Substitutions in a minibinder against a Phaeobacter protein

The target, a phage tail assembly chaperone-like domain-containing protein from Phaeobacter: MSENRHKKPKRFAIYCKDTGEIRQITVCPAEAIGGQLEPGEKTLALDLAGEAELTSLRDLSRVRVHQGQLVPFTPPLDLHAEMVAIRQRRNKLLAASDFTQMPDVPIDLKVWGSRRAYRRAWRKYRKALRDLTATITDVGNVTWPQPPEKGQ

The starting binder, of 70 residues: MELFFDMFPDGSVRVTIFSDDVSPEEYRNRKGGLELEIPPEAFDEDATLEEIIEIVDEAVEEFLKERAAQ

Structure prediction before any mutation:
Amino acid sequence: MSENRHKKPKRFAIYCKDTGEIRQITVCPAEAIGGQLEPGEKTLALDLAGEAELTSLRDLSRVRVHQGQLVPFTPPLDLHAEMVAIRQRRNKLLAASDFTQMPDVPIDLKVWGSRRAYRRAWRKYRKALRDLTATITDVGNVTWPQPPEKGQ
Amino acid sequence: MELFFDMFPDGSVRVTIFSDDVSPEEYRNRKGGLELEIPPEAFDEDATLEEIIEIVDEAVEEFLKERAAQ
């Protein structure tokens, strides 16, 4: 690696000319960046200020290029994709709590007091999960049911 | 040796490794290099660009060691 440092590559954002959406950050010599472009794309050579705005690869969705500069961008909510993600998380939480519904589940009665109290608490939690999609009023700010504090 | 990297929004990195023997035309058109993909799990969620470059350099060294051992 040290033998390969005598050429310092530059850093580029490749973005859509019409929307400013960044497809990728490319680190390469300037003569090679042109071959990476797709139709309707441009490049922006990044300076130190532009690099500070890109603290991680996930920041690409929160910036756009406008008039040759990186500007902040808040992506619009995709309601369908958000509902899919919510249902997937709900199903995962239901599956993780399936064991609490088995007839012979071991229960720490010192903590729970009775098997009935244990089953009531976990069924309430699981019912709240099953009903979640019917009670959502703001897909971007979901209040997730919490599992019983006494635990398993 | 020269390294080109492409950093994608899903957090993955594609590295293209060029030897000194690659022609200028192949170099400019990104042809003739070895490719290595680094999955997003290799990086912390808050990794800086410089931290990403360090991880890429290490992955390339390990990749080339494995290749030379074959």

The binder's first strand pairs with the target strand carrying I25 and V27. Its first helix lies near target P29 and E31, and its second helix near target R11 and L57. All structures and binding outcomes here are computational estimates, and none has been measured. Each mutant is made from, and compared with, the best design so far, called the working design.

Is binding preserved in the D6N+L49I mutant? It is predicted to be preserved and improved. On the binder's first strand, N6 keeps the hydrogen bonds that aspartate made to target Q24 and T26, without the charge. In the second helix, L49 rested against target R11, whereas I49 lies against target T55 and S56 and forms a backbone hydrogen bond with T55. That closer fit may help, though the substitutions are not separated. Both enter the working design.

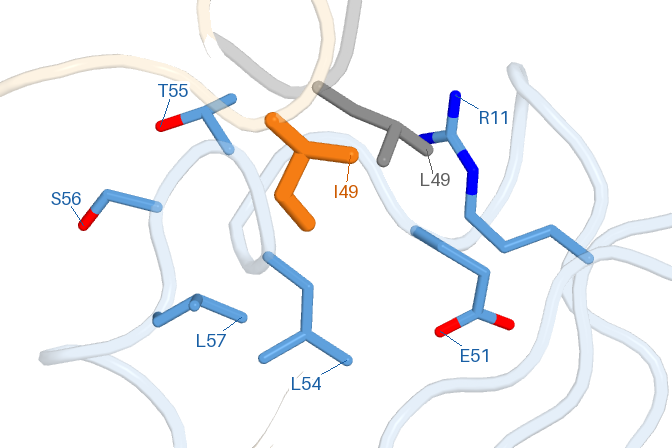
Binder L49I near target R11 and L54 to L57, with the old side chain gray, the new one orange and target residues blue. Throughout, dashed lines are the polar contacts of just the one model drawn; the text goes by what most predictions agree on, which may be fewer bonds.

Is a colleague right that E2R+F4G+F5L+E50N binds more poorly than the working design? Yes, it is predicted to be far weaker. Binder F4 covered target C28, P29 and A32, while glycine, lacking a side chain, only grazes target V27. Binder N50 reduces a salt bridge with target R11 to a hydrogen bond. Binder L5 keeps the strand pairing, and R2 finds no lasting partner. Lost nonpolar cover and lost charge pairing are both plausible causes.

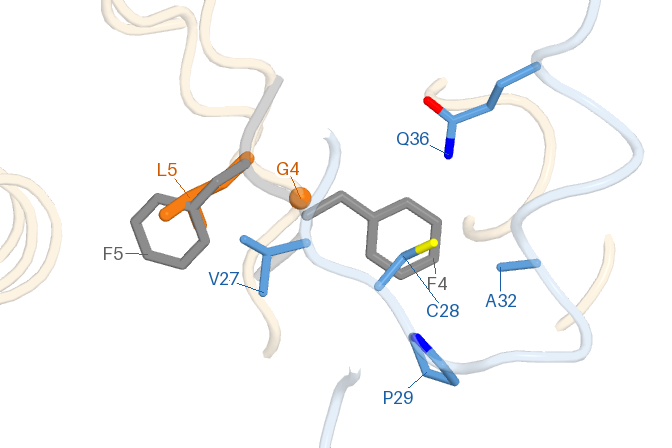
Binder F5L and F4G beside target V27, C28, P29, A32 and Q36.

Would ordering F4E+P9I+R30Q+E50S give a better binder? No, a much worse one is predicted, with no reliable placement on the target. Only the old contacts offer clues: binder F4 occupied a largely nonpolar patch that should suit glutamate poorly, and serine cannot reproduce E50's salt bridge. The binder's loop contacts, P9 with target R23 and L60 and R30 with target Q36, are also at stake.

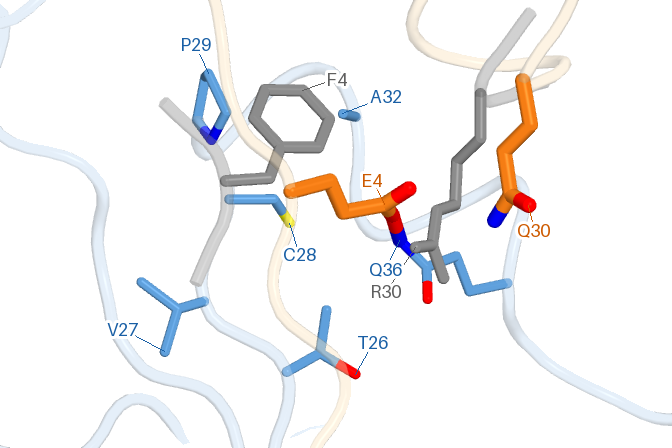
Binder F4E and R30Q beside target T26 to P29, A32 and Q36.

Say we engineer N6H+P9F+E50Y into the binder: gain, loss or no real change? A large loss is predicted, and the complex is too uncertain to read contacts from. Rings replace the binder's hydrogen-bonding N6, compact P9 and charged E50. Crowding or the missing partner for target R11 could be responsible.

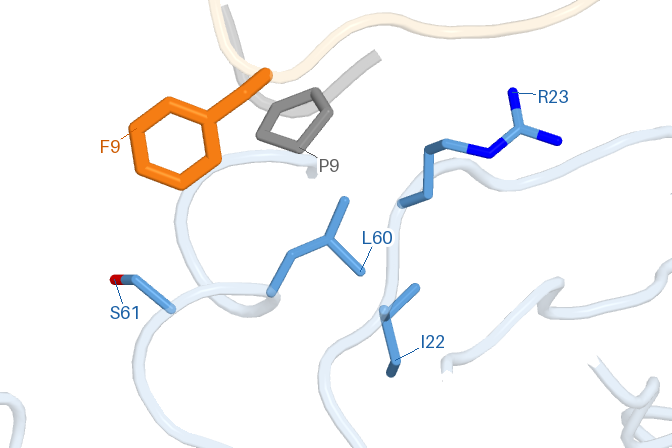
Binder P9F, laid onto the earlier design's pose, near target I22, R23, L60 and S61.

True or false: F5W+R30H+T48S+I49L binds less tightly than the working design? True, and the predicted drop is large. Binder W5 still pairs with target V27, H30 still bonds to target Q36, and S48 gives up only faint contacts. Binder L49, however, moves to target R11 and L54, losing the backbone bond to T55, while binder M7 and I52 both leave target L57. The second helix seems to sit less favorably.

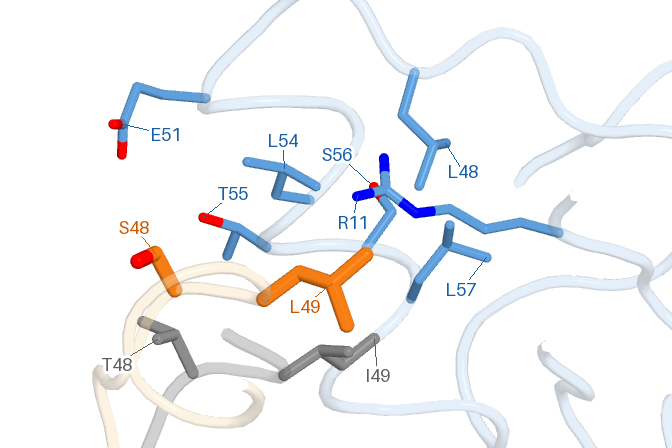
Binder I49L and T48S near target R11 and L54 to L57.

Does binding survive F4V+F5I+P9K? Yes, and it is predicted to strengthen. Binder V4 stays on target C28, exchanging P29 and A32 for Q36, and I5 retains the pairing with target V27. Both are beta-branched, a shape that favors strands. In the following loop, K9 still touches target L60 but adds a salt bridge to target E21 and a hydrogen bond to the I22 backbone. Binder I49 and I53 also reach target I25 and V27, respectively. All three substitutions are carried forward, with credit undivided.

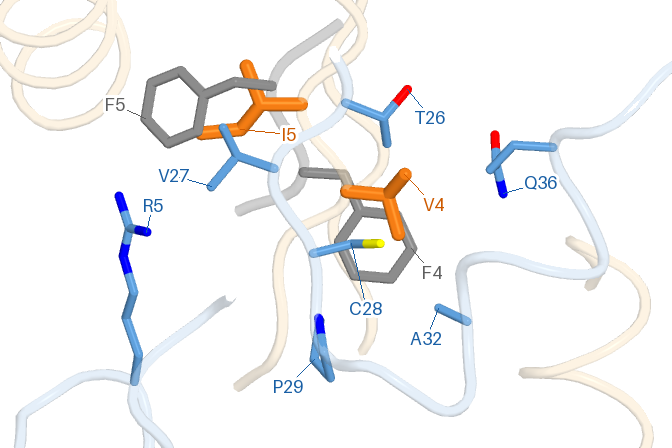
Binder F4V and F5I beside target T26 to P29, A32 and Q36.

A colleague expects V4Y+Y27F+I53F to weaken binding; do the predictions agree? They do, by a wide margin. Binder Y4 spreads across target C28, P29 and A32, while F27 in the first helix trades target E31 and A32 for P29. Binder F53 adds target R11 to its V27 contact. Meanwhile binder N6 loses a hydrogen bond to target Q36, and I49 leaves target I25. The added bulk may disturb neighboring contacts.

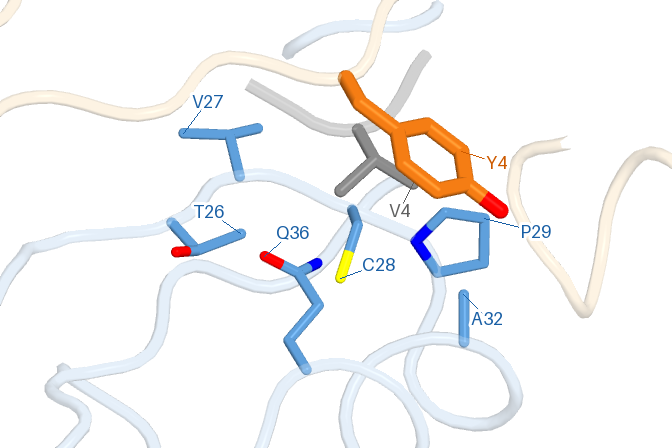
Binder V4Y beside target T26 to P29, A32 and Q36.

Would E2I+M7V+Y27F+I52R be a better binder to order? Yes, according to the prediction. Binder I2 adds target K7 to its contact with P29, and F27 now spans target P29, E31 and A32, so Y27F need not be harmful. Binder V7 keeps its backbone bond to target I25 but gives up methionine's side-chain contacts with I25 and L57; R52 also leaves L57.

The binder shifts: its D46 gains a backbone hydrogen bond to target R58 and its T48 settles against target T55 and S56, although K9 loses its bond to target I22. Binder I49 now lies among target I25, L54, L57 and L60, perhaps using the room freed. All four substitutions join the working design.

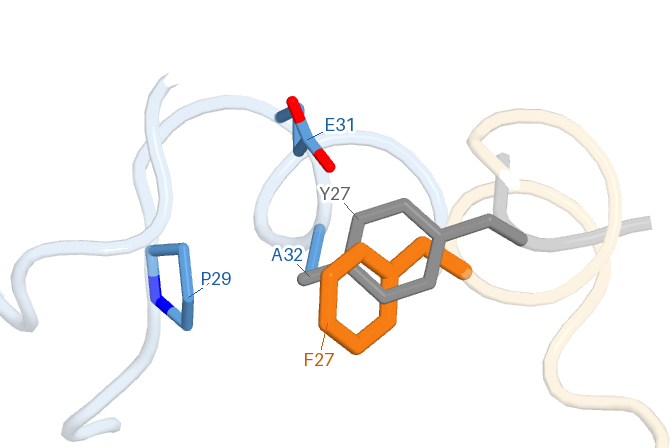
Binder Y27F beside target P29, E31 and A32.

Suppose we introduce D21F+R30Q+I49M: gain, loss or neither? No real change is predicted. Binder position 21 stays clear of the target. Binder Q30 hydrogen-bonds to target Q36, replacing arginine's bond to the G35 backbone. Binder M49 swaps target I25 for R58 but keeps L54, L60 and the backbone bond to L57, suggesting that this patch accepts a flexible hydrophobic side chain. The working design stays as it is.

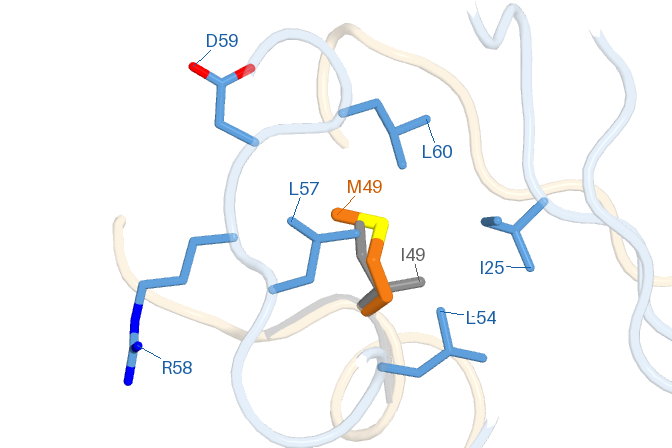
Binder I49M among target I25, L54, L57, R58 and L60.

True or false: F27K+D46A loosens binding? True; it is computed to be far weaker. Binder F27 covered target P29, E31 and A32, whereas lysine makes no lasting contact, despite the nearby glutamate. Binder A46 keeps the backbone bond to target R58, though T48 slips off that residue. Losing the ring is the likelier cause, but it is not tested alone.

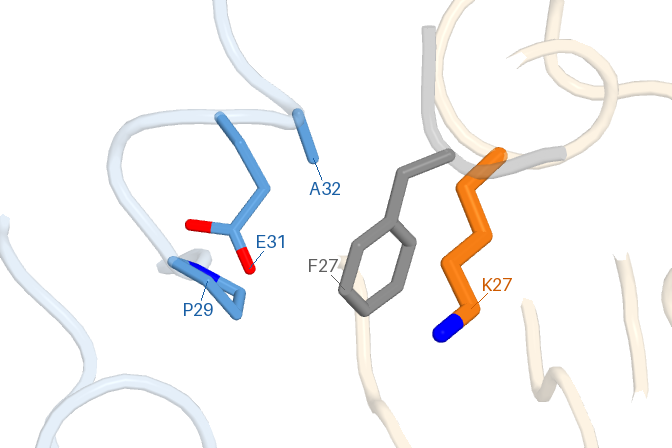
Binder F27K beside target P29, E31 and A32.

Is binding maintained with L3N+V4L+K9T? No, it is predicted to fall sharply. Binder T9 cannot form lysine's salt bridge with target E21 and only brushes the surface. Binder L4 keeps target C28 and adds Q36, while position 3 is marginal before and after. Binder R30 and D46 also lose their bonds to target G35 and R58. The missing charge pair may contribute, along with this wider rearrangement.

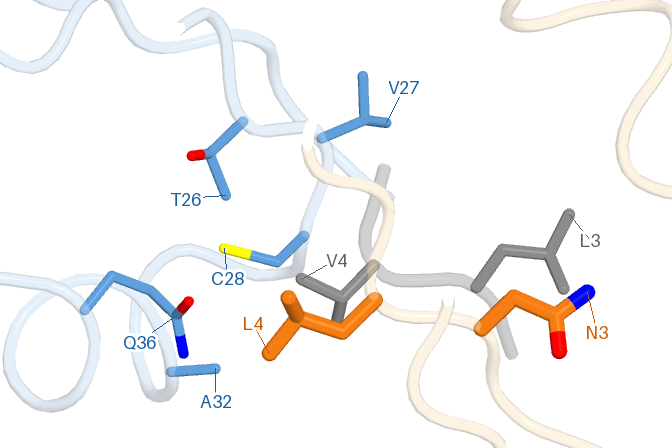
Binder V4L and L3N beside target T26 to C28, A32 and Q36.

Is a colleague correct that V4W+I5M+N6H binds more poorly? Yes, much more poorly in the prediction, which settles on no dependable arrangement. These consecutive binder residues touched target C28, paired with V27, and hydrogen-bonded to Q24, T26 and Q36. Enlarging them together may prevent the two strands from meeting properly.

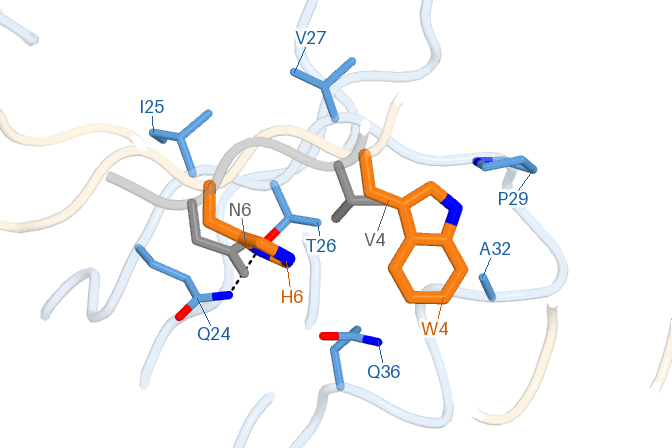
Binder N6H and V4W beside target Q24 to V27, P29, A32 and Q36.

Would ordering L3A+F27Y+A47H+I49V improve on the working design? No, a worse binder is predicted. Binder Y27 retains target E31 and A32 but loses P29, and the shorter V49 keeps its backbone bond but no longer reaches target L60. Binder positions 3 and 47 remain peripheral. Thinner nonpolar contact plausibly outweighs a new backbone bond between binder K9 and target R23.

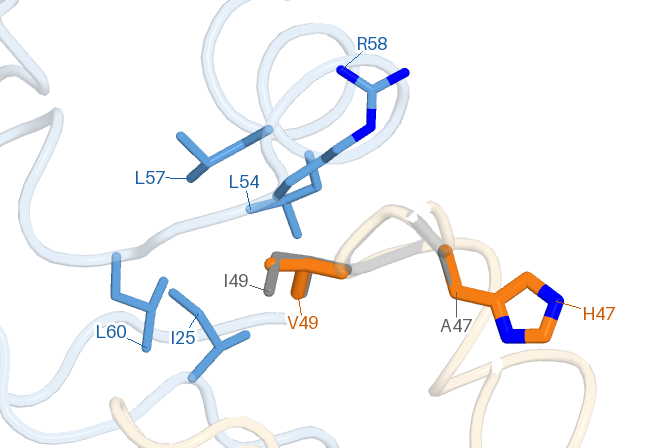
Binder I49V and A47H near target I25, L54, L57, R58 and L60.

Say we make V4F+V7L+I49D: does binding rise, fall or hold? It is predicted to fall steeply, leaving no trustworthy bound structure. Aspartate at binder 49 would put a charge among hydrophobic target I25, L54, L57 and L60, which is usually costly. Binder F4 and L7 also enlarge the pairing strand, although phenylalanine was accommodated in the starting design.

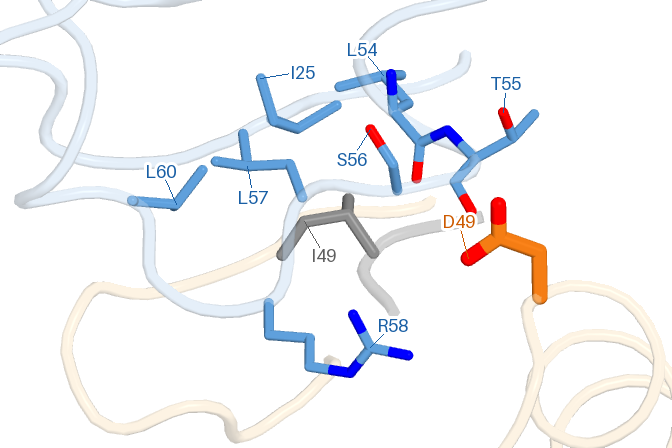
Binder I49D, laid onto the earlier design's pose, near target I25, L54 to R58 and L60.

True or false: I2W+I5F+I53R binds less tightly? True, with a large predicted loss. Binder W2 keeps target P29 but loses K7, and F5 preserves the strand pairing. In the second helix, R53 abandons target V27 for target P9. Binder I49 also loses target L60, and R30 loses target G35. Removing a hydrophobic neighbor from V27 is one reasonable explanation.

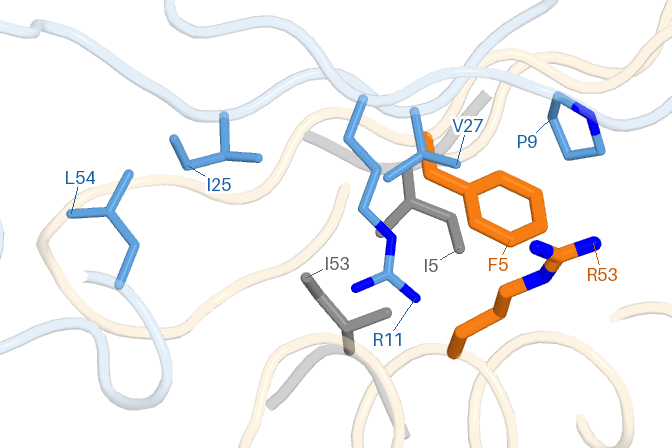
Binder I5F and I53R near target P9, R11, I25, V27 and L54.

Is binding preserved in I5H+A47Y+T48I+E50L? No, it is predicted to be greatly reduced. Binder L50 still touches target R11, L54 and T55, but lacks glutamate's salt bridge to R11 and backbone bond to L54. Binder H5 keeps the pairing while putting a polar ring against target V27. Binder I48 adds target L57 and Y47 stays peripheral, while R30 leaves target G35. The extra nonpolar contact apparently cannot offset these changes.

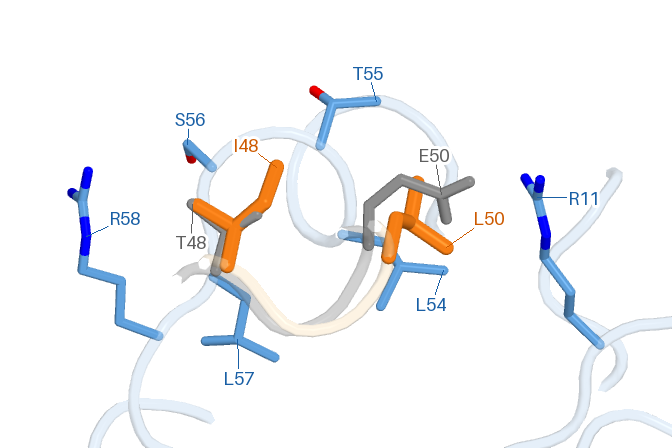
Binder T48I and E50L near target R11 and L54 to R58.

The best design overall carries E2I+F4V+F5I+D6N+M7V+P9K+Y27F+L49I+I52R and is predicted to bind far better than the start, with a confidently modelled interface.

Its sequence: MILVINVFKDGSVRVTIFSDDVSPEEFRNRKGGLELEIPPEAFDEDATIEERIEIVDEAVEEFLKERAAQ

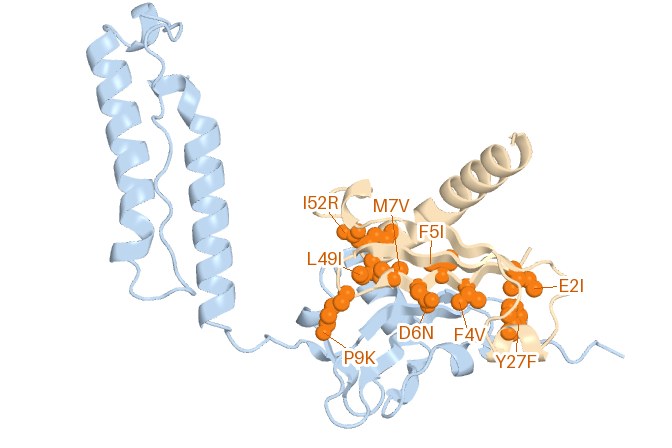
The whole final complex, with the target pale blue, the binder pale orange and side chains that differ from the start as orange spheres.

Because substitutions always came in groups, the preferences at single positions are inferences. The predictions favor a binder strand paired with target I25 and V27, with beta-branched residues at binder 4, 5 and 7 and asparagine at 6 bonding to target Q24, T26 and Q36. Around it, they favor isoleucine at binder 2 and phenylalanine at 27 over target P29, isoleucine at 53 against target V27, and isoleucine or methionine at 49 against target L54, L57 and L60.

They also favor two charge pairs, binder K9 with target E21 and binder E50 with target R11; every mutant replacing E50 is predicted to be far weaker. They argue against charges at binder 4, 27, 49 or 53, histidine at 6, and added bulk along the pairing strand.